# Substitutions in a minibinder against a (2Fe-2S)-binding protein

The target, a (2Fe-2S)-binding protein: MAKVIFMHFDKETDGLYDAKIGEPIVRLAKEKKIPIAFECQEGSCGSCLVTVEHISNKEPTSYMEDFELDKLVELGAITAKEASHCQQFTISPKVRLACQMLVKGDVLIKPYKG

The starting minibinder, 81 residues long: GPLSDAEKRARAKERSLEMIEEHGELIRDMLEYYGVDVNISADRLADVAADQFVAAGMEDPDDFTSVFIAMFQAVNVLANQ

Predicted starting complex, target first:
């Protein structure tokens, strides 16, 4: 089990939740009624962009595929230089597509503020 | 052997003070979001976090995530005062 914190989405549903390792973030958000857009679960639009705060020295979500990095650059959420850095050093950026995220460890998730 | 509650509390407070210093922007964002005075002293905030760490039955005060969760709970406790 991992701890997932949602903040700045909705004061009624924000908070600390238990999640299973491998659980999709969007599924947890739907279950807890966190207002992340659910229509884009394919990684093709920007409606599910979120900010990920590291609250652990462990990687908190599943590793990114190159298509997500490319999509984040296309959406203007990160620069091409940031995407190359993430690929080179095998790290995640602070902005991700929630629809592509699986729980791997404890994590704080906030709305994207581009 | 396992740490006593007093030992856990003392180390959780120390780690909470470090977190406030090293992650101050995130902690301030949390205080603002829940309507707690952002000028609260670090000592006061860390005391409440240490109390929450022990009250939650957390085991490892050197685990950053556990201390952060205790801090999150502390902010929520303070917001209800």
């Amino acid at each position: 089990m991992a701890k997932v914190i949602f903040m700045h989405f909705d004061k009624e549903t924000d908070g600390l939740y238990d999640a299973k390792i491998g659980e999709p973030i969007v599924r947890l958000a739907k279950e807890k009624k966190i207002p992340i857009a659910f229509e884009c679960q394919e990684g093709s639009c920007g409606s599910c962009l979120v900010t990920v705060e590291h609250i652990s020295n462990k990687e908190p979500t599943s590793y990114m595929e190159d298509f997500e990095l490319d999509k984040l650059v296309e959406l203007g959420a990160i620069t091409a230089k940031e995407a190359s850095h993430c690929q080179q050093f095998t790290i995640s950026p602070k902005v991700r597509l929630a629809c592509q995220m699986l729980v791997k460890g404890d994590v704080l998730i906030k709305p994207y503020k581009g | 052997g396992p740490l006593s509650d007093a030992e856990k509390r003392a180390r959780a407070k120390e780690r909470s003070l470090e977190m406030i210093e090293e992650h101050g922007e995130l902690i301030r964002d949390m205080l603002e979001y829940y309507g707690v005075d952002v000028n609260i002293s670090a000592d006061r905030l860390a005391d409440v976090a240490a109390d929450q760490f022990v009250a939650a039955g957390m085991e490892d005060p050197d685990d950053f995530t556990s201390v952060f969760i205790a801090m999150f709970q502390a902010v929520n406790v303070l917001a209800n005062q």

The site spanned the target's strands and neighbouring loops. Binder helix 2 faced target M7, H8, K11, D14, L108 and K110, while helix 4 covered a largely hydrophobic patch around target I5, L16 and I55.

All structures and effects on binding were computed, not measured. Each candidate was compared with the template, the best design up to that point.

## D to I at position 29 and T to K at position 65

Binder D29 hydrogen-bonded to target H8 and formed a salt bridge with K110; binder T65 bonded to the target's I55 backbone and touched D106. Introducing both substitutions was predicted to lower binding sharply, and no reliable pose emerged. Lost polar contacts were a plausible cause, though neither change was isolated.

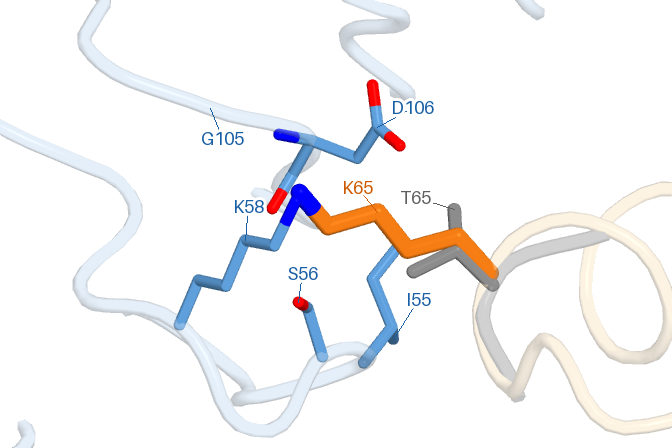
T to K at position 65, overlaid on the template's pose near target I55, S56 and D106, with the old side chain gray, the new orange and target residues blue. The close-ups each come from a single predicted structure, whose polar contacts are dashed; some don't hold up in repeat predictions, and the text doesn't count them.

## F to Y at position 72

Binder F72 rested against target I5, M7 and G15. With tyrosine, the binder was expected to bind far less strongly. It could not be placed confidently, suggesting that this template accommodated the added hydroxyl poorly.

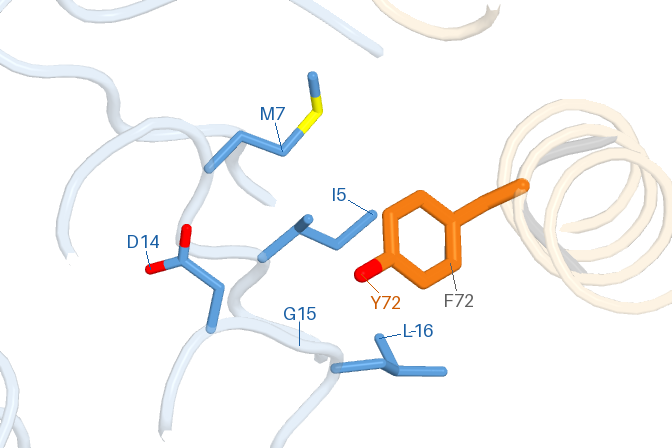
F to Y at position 72, overlaid on the template's pose near target I5, M7 and G15.

## F to Q at position 64

Binder F64 lay against target I55. Carrying glutamine, the candidate was predicted to bind better and became the template. Q64 only grazed target I55 and S56, but binder Y34 now reached target M7, and binder I69 reached target I5. Binder T65 switched its hydrogen bond from target I55 to S56. Removing the bulky ring may have let both helices settle better.

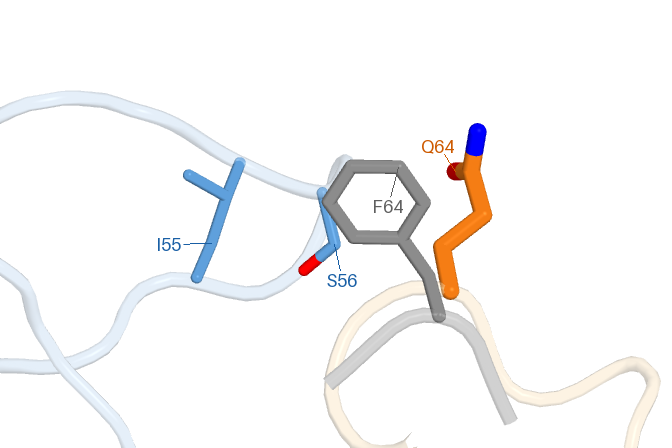
F to Q at position 64, beside target I55 and S56.

## L to H at position 26

Binder L26 touched target E53 and L108. Introducing histidine greatly lowered predicted binding and left no dependable pose. A polar ring probably suited target L108 less well than leucine did.

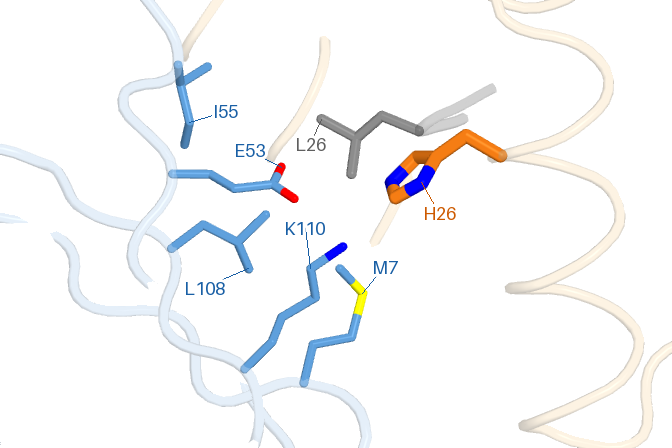
L to H at position 26, beside target E53 and L108.

## I to L at position 69

Binder I69 contacted target K3, I5 and L16. With leucine, the binder was expected to bind much less strongly. L69 kept those partners, although binder T65 lost its hydrogen bond to target S56. Side-chain branching may have mattered, but the contacts did not explain so large a drop.

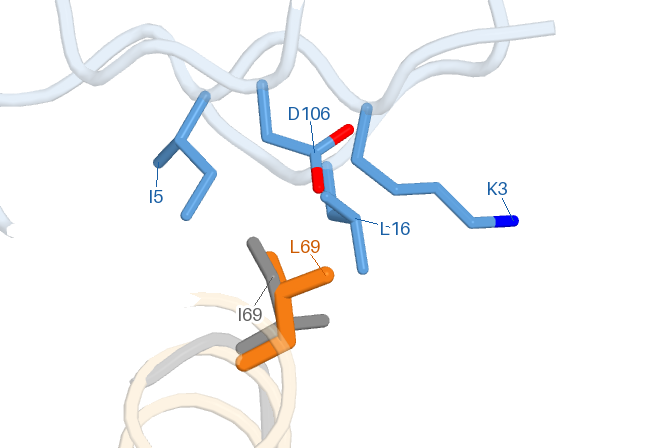
I to L at position 69, beside target K3, I5 and L16.

## F to I at position 72

In this template, F72 met target I5, G15 and L16. Carrying isoleucine, the candidate was predicted to bind far worse, and its placement was uncertain. A shorter, branched side chain perhaps could not cover the surface that a flat ring did.

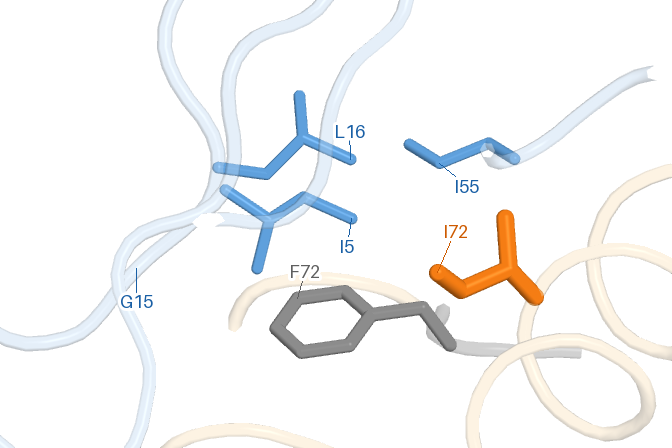
F to I at position 72, beside target I5, G15 and L16.

## L to Y at position 26

Binder L26 sat against target E53 and L108. Introducing tyrosine lowered computed binding steeply, with no convincing pose. Together with the histidine result, this suggested little tolerance for rigid, partly polar rings here.

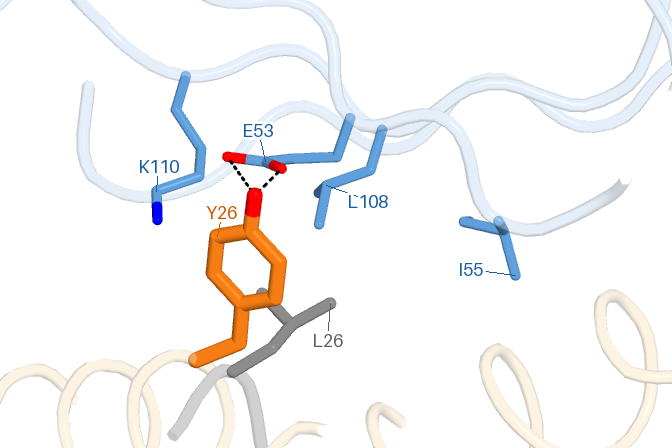
L to Y at position 26, beside target E53 and L108.

## Y to V at position 34

Binder Y34 leaned on target M7. With valine, binding was expected to be much weaker. V34 made no lasting target contact, probably because it was too short. Binder Y33 also lost its hydrogen bond to the target's H8 backbone, and binder I69 lost touch with target I5.

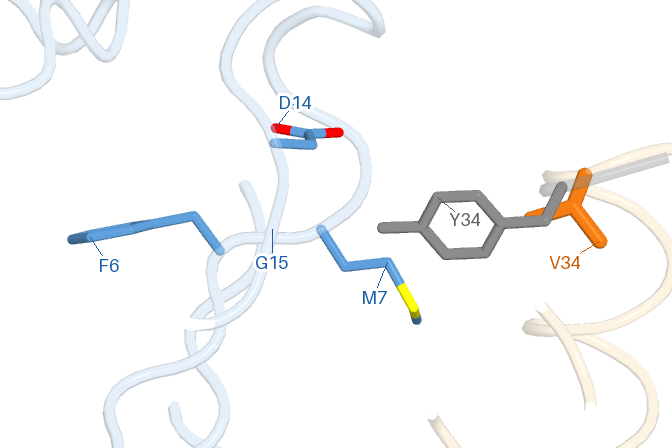
Y to V at position 34, near target M7.

## L to K at position 26 and Y to N at position 33

Binder L26 touched target E53 and L108, while binder Y33 covered target M7 and hydrogen-bonded with H8, K11 and D14. Carrying both substitutions, the candidate was predicted to bind far worse and had no reliable pose. Adding charge beside a hydrophobic residue or removing a well-connected ring could each have been responsible.

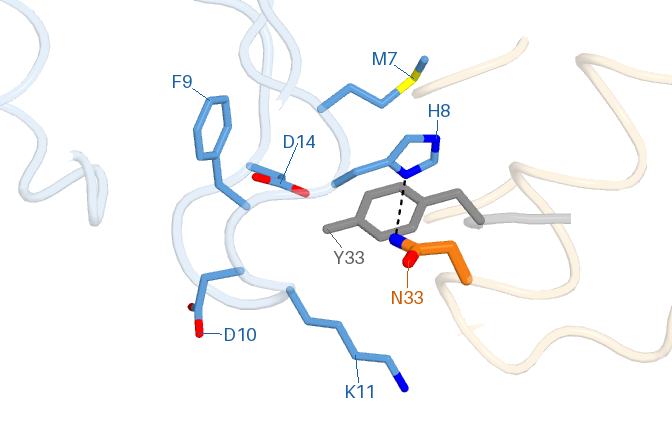
Y to N at position 33, beside target M7, H8, K11 and D14.

## M to Q at position 30 and I to V at position 69

Binder M30 met target M7, and binder I69 met target K3, I5 and L16. Introducing the pair sharply lowered predicted binding and left the pose unresolved. Both reduced hydrophobic surface, a likely cost that could not be assigned to either alone.

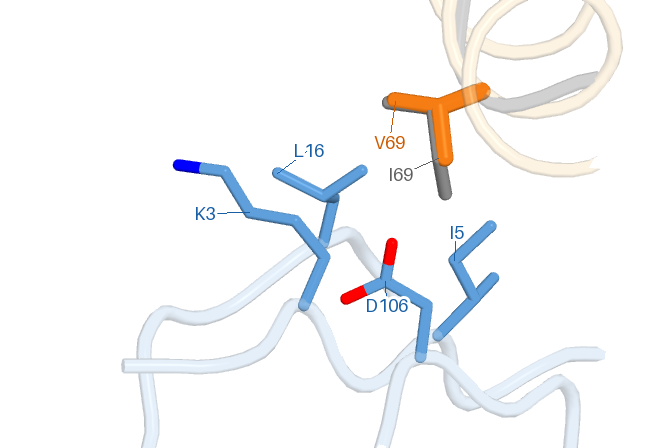
I to V at position 69, overlaid on the template's pose near target K3, I5 and L16.

## F to Y at position 72, alongside Q64

Binder F72 contacted target I5, G15 and L16. With tyrosine, this candidate was expected to bind more strongly and became the template. Y72 lay against target I5 and L16, and binder T65 lost its hydrogen bond to target S56, so no new contact explained the gain.

The same substitution had fared badly alongside binder F64. The change at position 64 may have repositioned helix 4 enough to accommodate the hydroxyl.

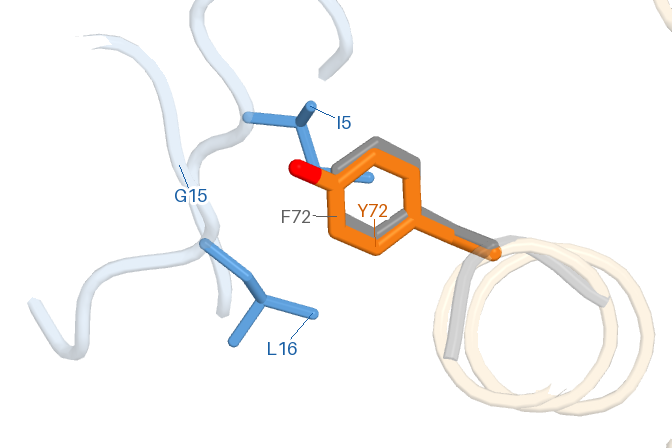
F to Y at position 72, beside target I5, G15 and L16.

## Q to E at position 64 and T to G at position 65

Binder Q64 brushed target I55 and S56, and binder T65 touched target D106. Carrying both substitutions, the candidate was predicted to bind better and became the template.

E64 rested on target S56 and hydrogen-bonded to the N57 backbone, while binder G65 only skimmed the surface. Binder Q73 gained contact with target L16. Carboxylates readily accept backbone hydrogen bonds, and glycine may have made room for a closer approach, but their contributions were not separated.

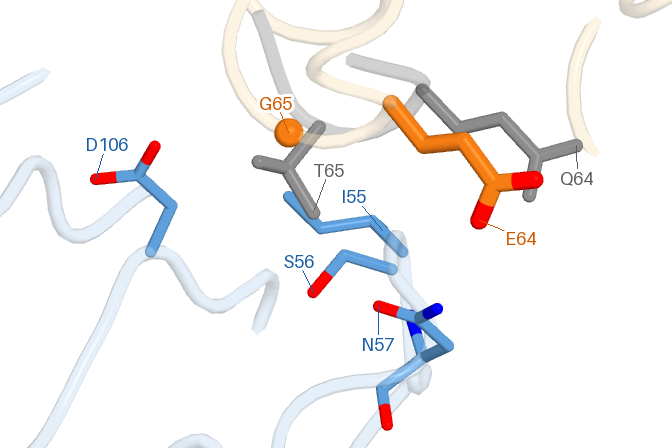
Q to E at position 64 and T to G at position 65, beside target S56, N57 and D106.

## F to L at position 68

Binder F68 lay among target I5, I55 and L108. Introducing leucine left predicted binding about the same, and the template kept F68. L68 retained target I55 and L108 but not I5, and binder E64 lost its bond to target N57. A smaller hydrophobic side chain apparently sufficed.

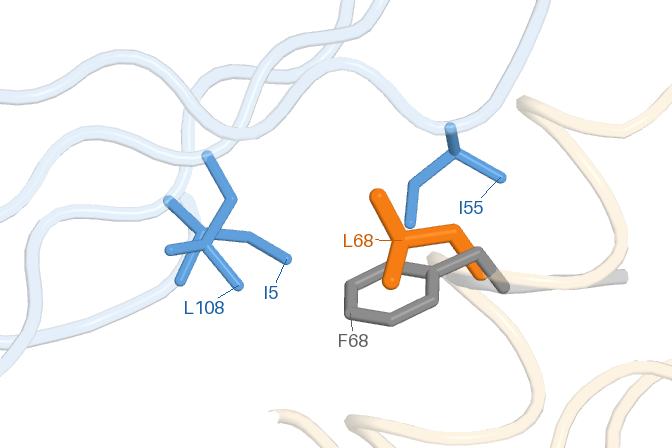
F to L at position 68, beside target I5, I55 and L108.

## Y to N at position 34 and F to P at position 68

Binder Y34 touched target M7, and binder F68 touched target I5, I55 and L108. With both replaced, the binder was expected to bind far less strongly. N34 had no stable partner, P68 kept only target I55, and binder L26 lost target L108. Reduced packing and a helix distorted by proline were both possible causes.

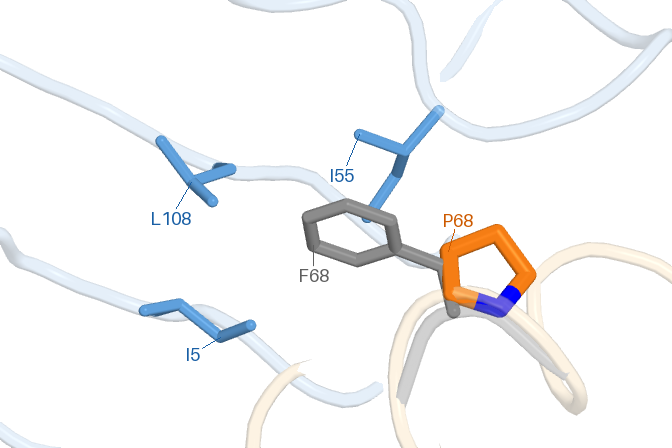
F to P at position 68, beside target I5, I55 and L108.

## E to D at position 64 and F to R at position 68

Binder E64 engaged target S56 and N57, while binder F68 covered target I5, I55 and L108. Carrying this pair, the candidate was predicted to bind much worse and could not be positioned reliably. Aspartate shortened the reach to the loop and arginine brought charge to a hydrophobic patch; either might have hurt.

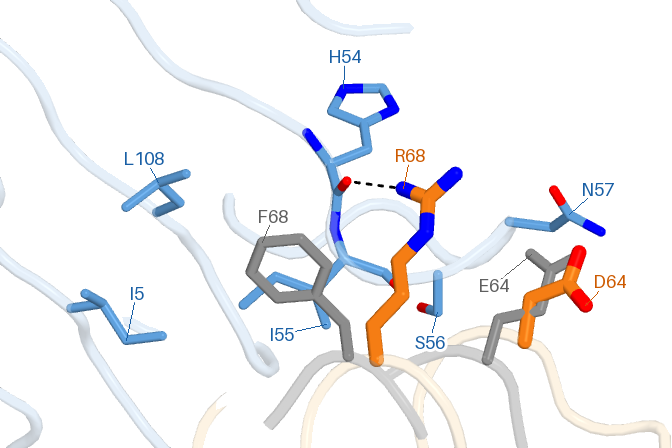
E to D at position 64 and F to R at position 68, near target I5, I55, S56, N57 and L108.

## D to H at position 29 and M to L at position 30

Binder D29 paired with target H8 and K110, and binder M30 with target M7. Introducing both substitutions greatly lowered computed binding, leaving no trustworthy pose. Both candidates lacking D29 fared badly, which hinted that its salt bridge mattered, but each carried a second change.

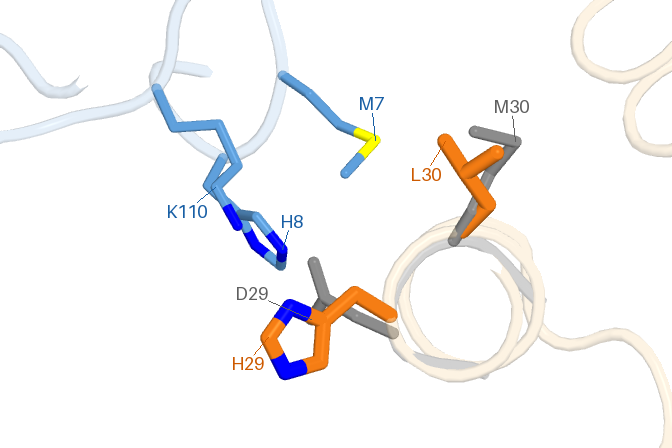
D to H at position 29 and M to L at position 30, overlaid on the template's pose near target M7, H8 and K110.

## F to R at position 68

Binder F68 contacted target I5, I55 and L108. With arginine alone, the binder was expected to bind far less strongly, and no credible pose emerged. This substitution thus sufficed for a large loss without D64, probably because burying a charge among hydrophobic side chains is costly.

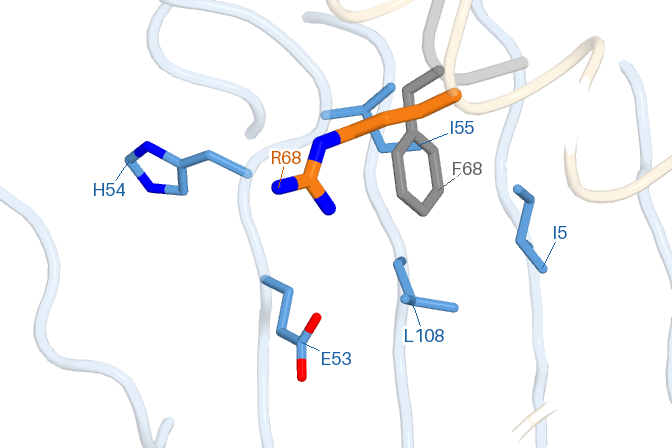
F to R at position 68, beside target I5, I55 and L108.

## The final design and what the target favored

The best design overall: GPLSDAEKRARAKERSLEMIEEHGELIRDMLEYYGVDVNISADRLADVAADQFVAAGMEDPDDEGSVFIAMYQAVNVLANQ

It carried F to E at position 64, T to G at position 65 and F to Y at position 72. It was predicted to bind far better than the start, with a confidently modelled interface.

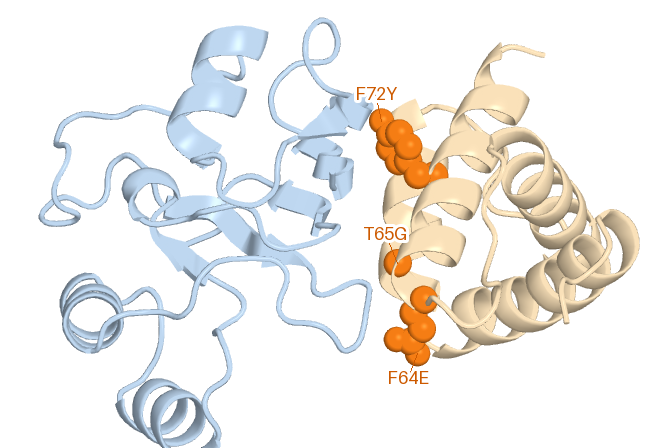
The final complex, with the target pale blue, the binder pale orange and side chains that differ from the start shown as orange spheres.

On binder helix 2, the predictions favored leucine at 26 against target L108 and tyrosine at 34 against target M7. They also supported keeping acidic D29 beside target H8 and K110, and hydrophobic M30 and aromatic Y33 around target M7, although these binder residues were changed only in pairs.

On helix 4, they favored phenylalanine or leucine at 68, isoleucine at 69 and an aromatic ring at 72 over the target's hydrophobic patch. Tyrosine was preferred at 72 only once binder F64 had been replaced. Beside the target's I55 to N57 loop, they favored a polar residue at 64, best of all glutamate paired with glycine at 65.

The predictions argued against polar rings at binder position 26, short side chains at 34, leucine at 69, isoleucine at 72, and arginine or possibly proline at 68.